The target is a Cupin 2 conserved barrel domain-containing protein from Alphaproteobacteria, possibly just one domain of it.

Target sequence: MELLEIYADADGETHFRRTEIEMELHDFAPPSQPINISKETASTSSLFLSAPPGWDEDFHPTPRKQLAVVLGGKATISVSDGDVIDVEPGNFLLLNDQDSKGHLTQVQGSENATFLLVGWVD

Starting minibinder: MREELRREAEEMLREVSERSGEEAREFIRENAYRFIKFFSRLAKFLRKENKERGSRIFLAGARAVRAAKKSDDPEAVEAFKEFLRDLLELLSQ

Structure prediction before any mutation:
Amino acid sequence: MELLEIYADADGETHFRRTEIEMELHDFAPPSQPINISKETASTSSLFLSAPPGWDEDFHPTPRKQLAVVLGGKATISVSDGDVIDVEPGNFLLLNDQDSKGHLTQVQGSENATFLLVGWVD
Amino acid sequence: MREELRREAEEMLREVSERSGEEAREFIRENAYRFIKFFSRLAKFLRKENKERGSRIFLAGARAVRAAKKSDDPEAVEAFKEFLRDLLELLSQ
């Protein structure tokens, strides 16, 4: 399973990278059959947000390391190195660009983009 | 604000046009952050009249920067310049 991440380099420039989420068969919820899961990641808090078009007006770093899951709508996410991706429901990424040039999220079209954000503890 | 945005687009086009080949691509790479920030500001301005128009202009700009950044194809730089010319025409109306 692939994890897309926004990270900052030593100069504060931001980039995308892709890593593999290791999946292993575990007896996760007995008496149910074993199922493939990733390693558990501790988390702090979670929230839902609904961003209208034009909400994000300038690059900003993540306030904390967090997983972002797209629940509705579509958006374009730009990083400071000039790379850009489109995201839609079912897409997710790790925001790991604290204290950097950050990223910019532009909602596509006229409908809000909705996200679940989950604080990520290393 | 319209005139300020037009002047910035004009300067961007001039800066890219002063360069050719790999020099132009490297300039776009080095200034990608500035260009995308400009397209975001432009999109905000255009959304006052038409929300979809603003969003489309941003997407086109961001994708043009990405294409010029990633491609060895000199046509990607020319496409970026043409996009800037289209913006100048729009902002002059």
């Amino acid at each position: 399973m692939e994890l897309l991440e926004i990270y900052a380099d030593a100069d504060g420039e931001t980039h995308f990278r892709r890593t593999e989420i290791e999946m292993e068969l575990h007896d996760f919820a007995p008496p149910s059959q074993p199922i493939n899961i990733s390693k558990e990641t501790a988390s702090t808090s979670s929230l839902f947000l609904s961003a209208p078009p034009g909400w994000d007006e300038d690059f900003h770093p993540t306030p904390r390391k967090q997983l972002a899951v797209v629940l509705g709508g579509k958006a374009t996410i730009s990083v400071s190195d000039g790379d850009v991706i489109d995201v839609e429901p079912g897409n997710f990424l790790l925001l790991n660009d604290q204290d950097s040039k950050g990223h910019l999220t532009q909602v596509q079209g006229s409908e809000n983009a909705t996200f679940l954000l989950v604080g990520w503890v290393d | 604000m319209r005139e300020e945005l037009r002047r910035e687009a004009e300067e961007m086009l001039r800066e890219v046009s002063e360069r050719s080949g790999e020099e132009a691509r490297e300039f776009i790479r080095e200034n990608a952050y500035r260009f995308i920030k400009f397209f975001s500001r432009l999109a905000k301005f255009l959304r006052k009249e038409n929300k979809e128009r603003g969003s489309r202009i941003f997407l086109a700009g961001a994708r043009a920067v990405r294409a010029a950044k990633k491609s060895d194809d000199p046509e990607a730089v020319e496409a970026f310049k043409e996009f800037l010319r289209d913006l100048l025409e729009l902002l002059s109306q």

Each structure and effect described here came from computational prediction, not from measurement.

The first mutant was Ile36Gly. Ile36, on the binder's second helix, had rested against the target's Phe59, Ser78 and Gly82. Introducing glycine brought a decline in predicted binding, and no reliable placement was found for the binder. Glycine probably left a hole beside Phe59, and its flexibility may also have loosened the helix. The starting design stayed on as the parent, meaning the best design so far.

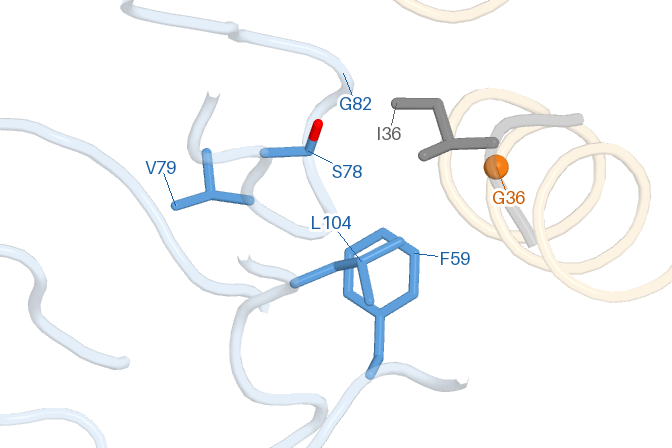
Ile36Gly, with the old side chain in gray, the new residue in orange and target residues, including Phe59, Ser78 and Gly82, in blue. These views use one predicted model apiece and draw its polar contacts as dashes; some don't hold up in repeat predictions, and the text doesn't count them.

Next came Ser40Ile+Leu59Phe. The binder's Ser40 had hydrogen-bonded to the target's Gln106 and Glu57 backbone, while Leu59, on the third helix, lay against Thr76 and Gln108. With these swaps made, the binder was predicted to bind worse, and its position became uncertain. An isoleucine side chain cannot make hydrogen bonds, and phenylalanine may have been too bulky, but either swap could have been responsible.

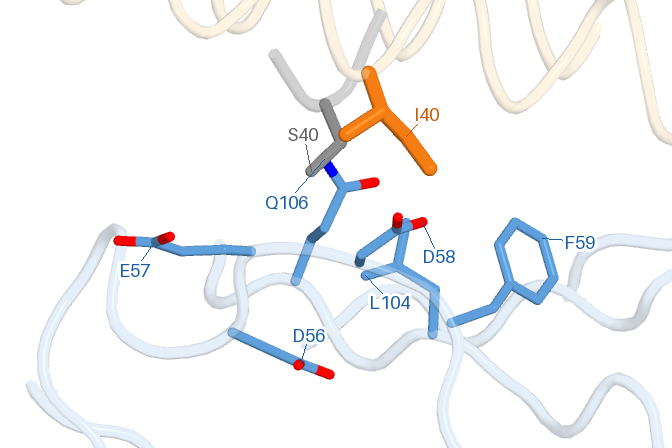
Ser40Ile near the target's Glu57, Asp58 and Gln106.

Lys51Leu changed a residue early in the third helix that had no consistent contact with the target. Carrying it, the modelled complex appeared more stable than the parent's, so this became the new parent. The leucine made no regular contact either, leaving the gain unexplained by the interface. Leucine does favor helices, so an effect on the binder's own fold was possible.

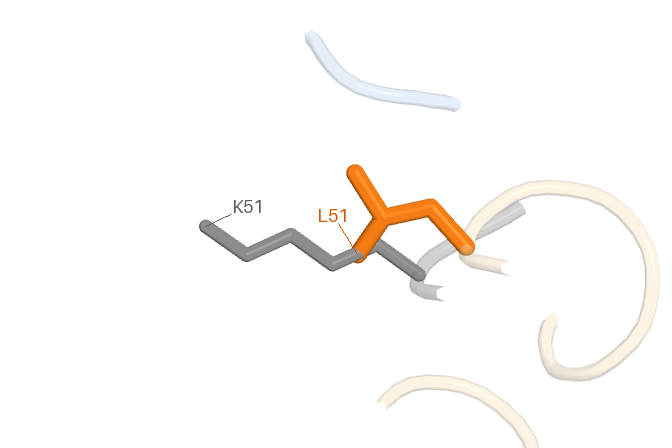
Lys51Leu, with no target residue near enough to draw.

Lys70Asp reversed the charge of a third-helix residue that had formed a salt bridge with the target's Asp83. With it in place, the target was engaged better in the prediction, and the swap was kept. Asp70 now sat near the like-charged Asp83, and the binder's Arg66 traded its own salt bridge with Asp83 for a hydrogen bond to the Val84 backbone, a bond also seen in the starting design. These contacts did not readily explain the gain, but they suggested that pairing with Asp83 was dispensable.

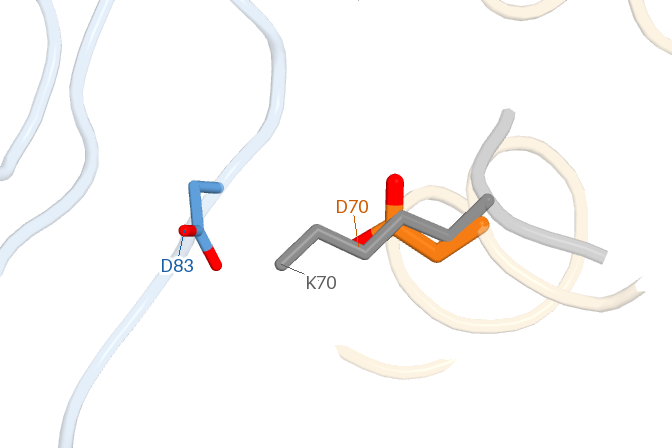
Lys70Asp beside the target's Asp83.

Ala62Gly removed the methyl group with which the third helix touched Val84, on a target strand. This mutant was predicted to be far less able to bind, and it had no trustworthy binding mode. Small as it was, that methyl probably filled a snug space, and glycine may have weakened the helix too.

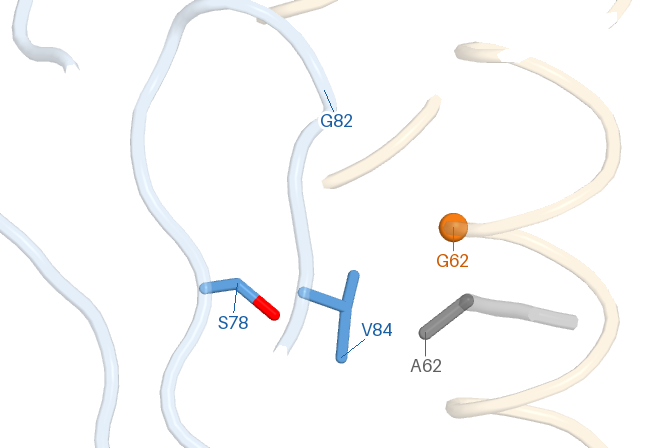
Ala62Gly facing the target's Ser78, Gly82 and Val84.

In Arg47Lys+Lys69Asn, the outgoing arginine had touched the target's Gly54 and hydrogen-bonded to Gln106, and the outgoing lysine had lain across Asp81 and Gly82. Here was the deal with this pair: predicted binding was much worse, with no convincing arrangement of the two chains. Asparagine may have been too short to cover Asp81 and Gly82, and lysine offers fewer hydrogen-bond donors than arginine. This mutant alone could not separate the two effects.

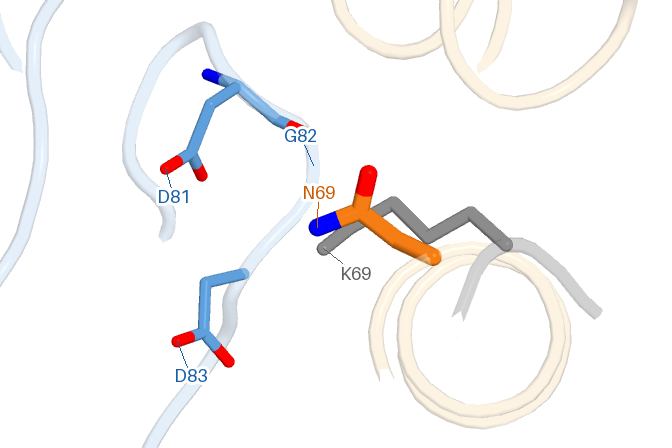
Lys69Asn, laid onto the parent's pose, near the target's Asp81, Gly82 and Asp83.

Ser40Asn+Arg47Lys changed two second-helix residues that both hydrogen-bonded to the target's Gln106 in the parent, with Arg47 also touching Gly54. Introducing them improved predicted binding, and both were carried forward. Asn40 hydrogen-bonded to the Glu57 backbone and leaned on Leu104, while Lys47 only grazed Gln106. Elsewhere, the binder's Tyr33 gained a backbone-to-backbone hydrogen bond with Ser80, and its Lys44 switched salt-bridge partners from Glu57 to Asp58.

Asparagine plausibly suited a spot between a polar loop and a greasy strand residue, though neither swap could take sole credit. Since Lys47 was tolerated here, Lys69Asn became the likelier culprit in the previous mutant.

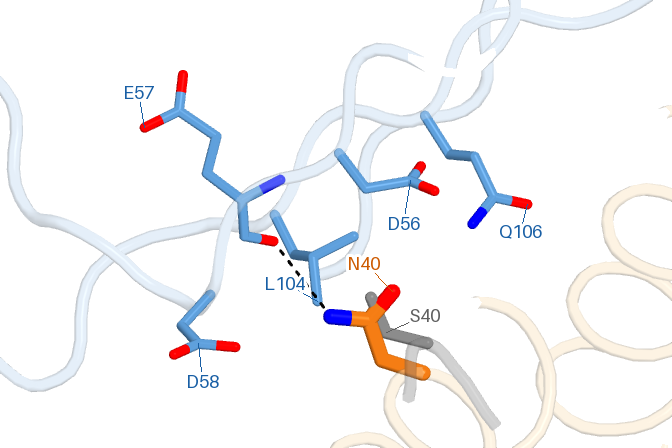
Ser40Asn among the target's Glu57, Asp58, Leu104 and Gln106.

Ala62Leu put a larger side chain where the binder's alanine met the target's Val84. With that swap made, the binder was expected to bind far worse. Leucine still touched Val84, but the binder's Arg66 came off Asp83. Its Lys44 left Asp58 to Lys37 and hydrogen-bonded to the backbones of Gly54 and Asp56 instead. The extra bulk likely nudged the binder out of its seat. Together with the glycine result, this pointed to an alanine-sized space.

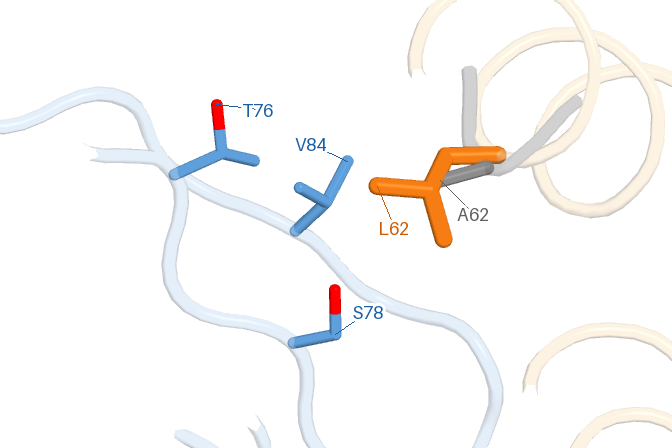
Ala62Leu facing the target's Thr76, Ser78 and Val84.

Then came Tyr33Glu+Lys69Thr. The binder's Tyr33 had nestled against the target's Phe59, Ser80 and Lys101, with a backbone bond to Ser80, and Lys69 had covered Asp81 and Gly82. Carrying both swaps, the modelled complex appeared far less stable than the parent's, and the binder could not be placed with any certainty. Glutamate replaced an aromatic ring with a negative charge near an acidic surface, while threonine shortened the reach of position 69. Either could have done the damage.

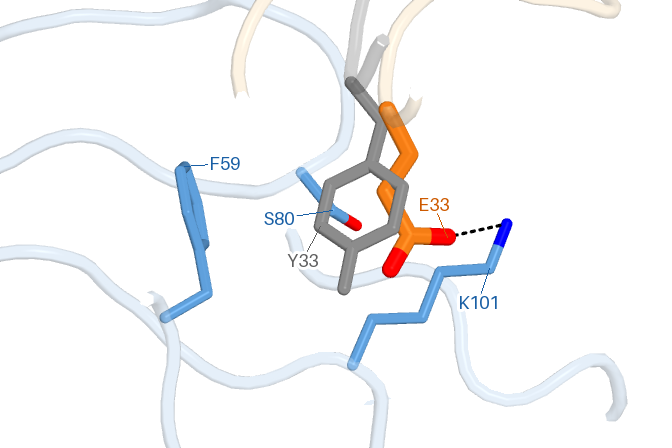
Tyr33Glu beside the target's Phe59, Ser80 and Lys101.

Ala32Asn altered a second-helix residue that only brushed the target's Ser80, Asp81 and Gly82. With asparagine in place, predicted engagement was far poorer, and no dependable pose emerged. Such light contact did not make the position free to vary. The helix probably passed so close to this turn of the target that a larger, polar side chain had no room.

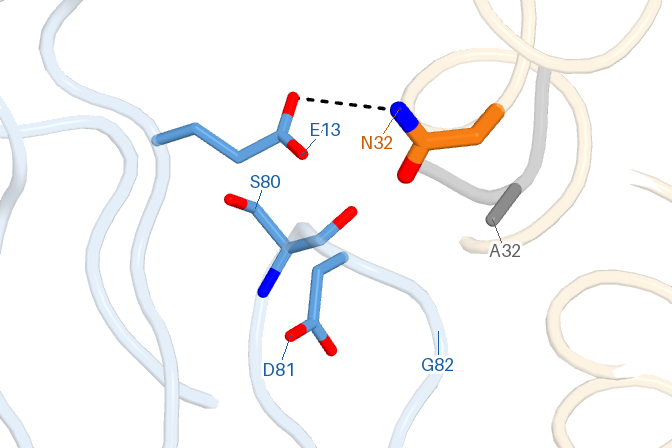
Ala32Asn near the target's Ser80, Asp81 and Gly82.

Tyr33Arg changed only the tyrosine that sat against the target's Phe59, Ser80 and Lys101. This mutant was predicted to be much less able to bind. Arginine reached all three residues, but bonded to the Lys101 backbone and lost the backbone link to Ser80. The binder's Lys37 took over the Asp58 salt bridge from Lys44, its Lys47 bonded to the Val107 backbone, and its Leu51 touched Ser110. Those additions did not compensate, probably because a flexible, charged chain fitted against Phe59 less well than a flat ring.

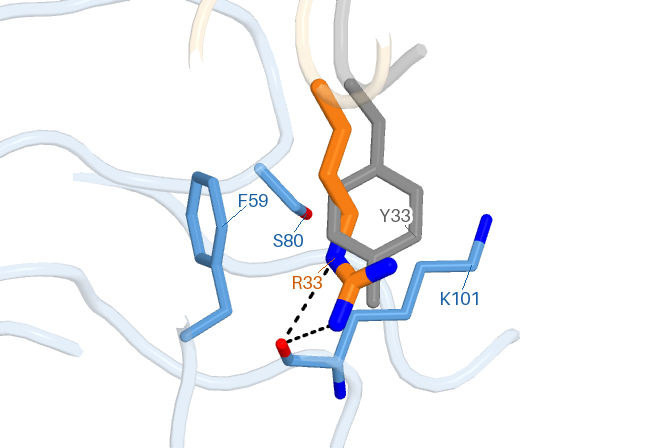
Tyr33Arg with the target's Phe59, Ser80 and Lys101.

Arg66Phe replaced a third-helix arginine that ran along the target's Asp83 and Val84 and hydrogen-bonded to the Val84 backbone. The deal here was much weaker predicted binding. Phenylalanine kept only the contact with Asp83. The likely problem was that the ring could not donate a hydrogen bond to the strand's backbone, and it put a greasy face next to a charged residue.

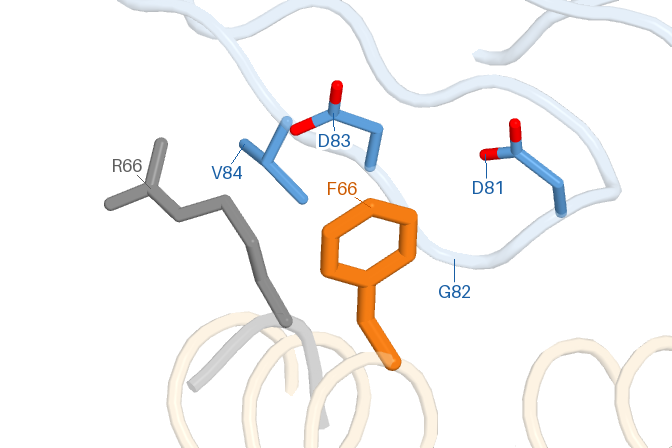
Arg66Phe beside the target's Asp83 and Val84.

Asn40Gly+Phe58Ile involved both contacting helices. The binder's Asn40 had bonded to the target's Glu57 backbone and touched Leu104, while its Phe58 lay on Leu104 and Gln106. Introducing the pair caused a steep decline in predicted binding and left the docking unresolved. Both swaps removed material around Leu104, and glycine also gave up a hydrogen bond, so a hollowed-out interface was a reasonable explanation. Their separate shares remained unknown.

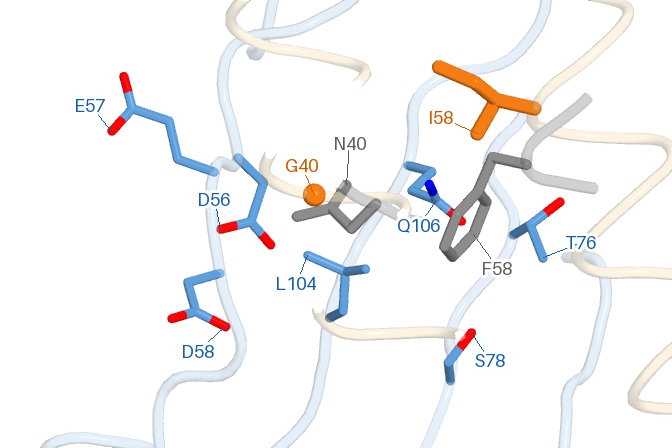
Asn40Gly+Phe58Ile around the target's Glu57, Leu104 and Gln106.

Leu59Ile+Ala67Asp changed two third-helix residues. In the parent, Leu59 touched only the target's Thr76, and Ala67 had no lasting contact. With these swaps made, the binder was predicted to bind better, and this mutant became the parent. Ile59 reached Thr76, Gln106 and Gln108, and the binder's Ser55 gained a hydrogen bond to Gln106. Asp67 made no consistent contact. Isoleucine's branching close to the backbone may have fitted this surface better, although an indirect contribution from Asp67 could not be excluded.

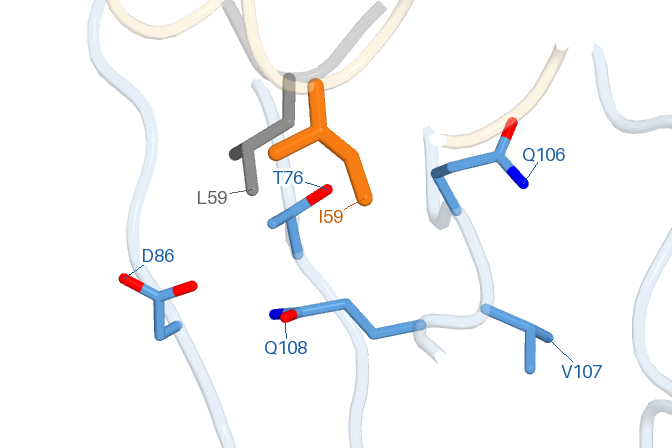
Leu59Ile against the target's Thr76, Gln106 and Gln108.

Tyr33Val+Ile36Val shrank two binder residues that shared the target's Phe59. Tyr33 had also touched Ser80 and Lys101, and Ile36 had touched Gly82. Carrying two valines, the computed complex appeared much less stable than the parent's, with no well-defined pose. Both remained hydrophobic, but they were probably too short to cover Phe59, and valine is a poorer helix former. Neither swap was tested alone.

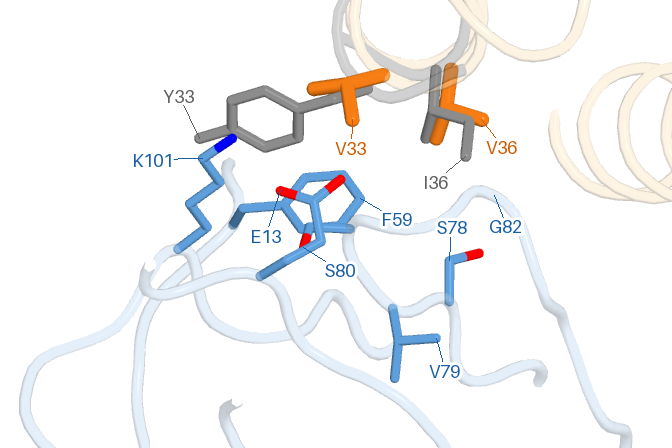
Tyr33Val+Ile36Val near the target's Phe59, Ser80, Gly82 and Lys101.

Tyr33Asn put a small amide in place of the ring that contacted the target's Phe59, Ser80 and Lys101. With it in place, the target was engaged far worse in the prediction, and the binder found no credible position. Glutamate, arginine, valine and asparagine at position 33 had all appeared in much poorer mutants, arginine and asparagine on their own. The simplest inference was that this spot favored a large aromatic side chain.

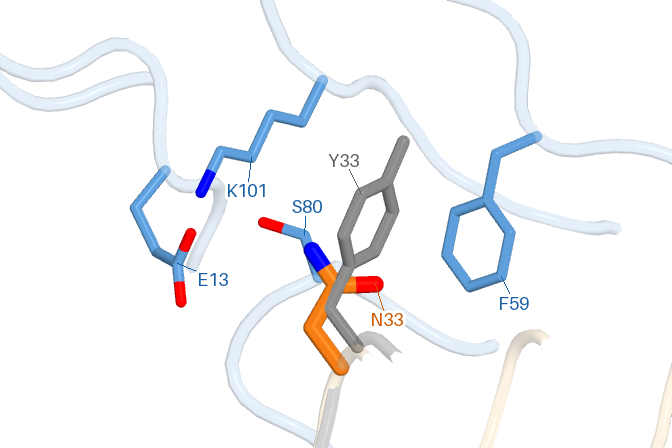
Tyr33Asn beside the target's Phe59, Ser80 and Lys101.

The best design overall was the one produced by Leu59Ile+Ala67Asp. It carried Ser40Asn+Arg47Lys+Lys51Leu+Leu59Ile+Ala67Asp+Lys70Asp relative to the start, and was predicted to bind far better, with a confidently modelled interface. In that model, the binder's Leu51 touched the target's Gly54, and its Lys47 formed a salt bridge with Asp56 and a hydrogen bond with Gln106.

Final sequence: MREELRREAEEMLREVSERSGEEAREFIRENAYRFIKFFNRLAKFLKKENLERGSRIFIAGARAVRDAKDSDDPEAVEAFKEFLRDLLELLSQ

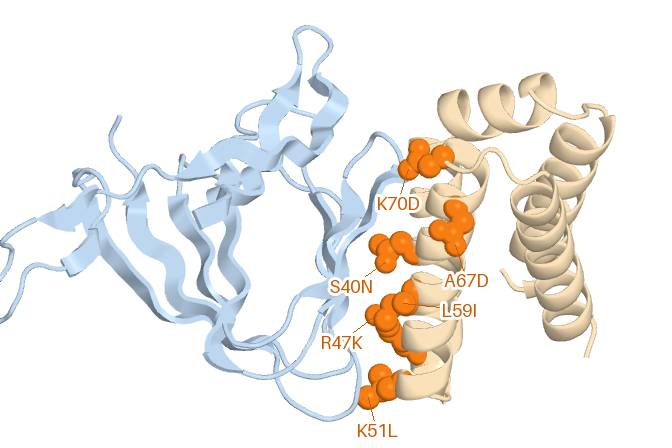
The final complex, with the target in pale blue, the binder in pale orange and side chains that differ from the start as orange spheres.

For this target, the predictions favored two helices with closely fitted side chains. On the binder's second helix, that meant aromatic Tyr33 and bulky aliphatic Ile36 against the target's Phe59, with a small Ala32 beside the Ser80 to Gly82 turn. Polar Asn40 and the positive Lys44 and Lys47 faced the acidic loop from Asp56 to Asp58, although the evidence for individual residues there was less direct.

On the third helix, the favored arrangement put Phe58 over the target's Leu104 and Gln106, Ile59 against Thr76, Gln106 and Gln108, and alanine against Val84. Arg66 supplied a hydrogen bond to the Val84 backbone, and the long Lys69 lay over Asp81 and Gly82, though position 69 was only ever changed in pairs. The binder's Arg63 kept its salt bridge with Asp86 but was never varied.

The predictions argued against glycine at the packed positions, extra bulk at 32 or 62, losing the ring at 33, and trading the hydrogen bond at 66 for a greasy contact. They also cautioned against judging by salt bridges alone, since the design improved while giving up those with Asp83.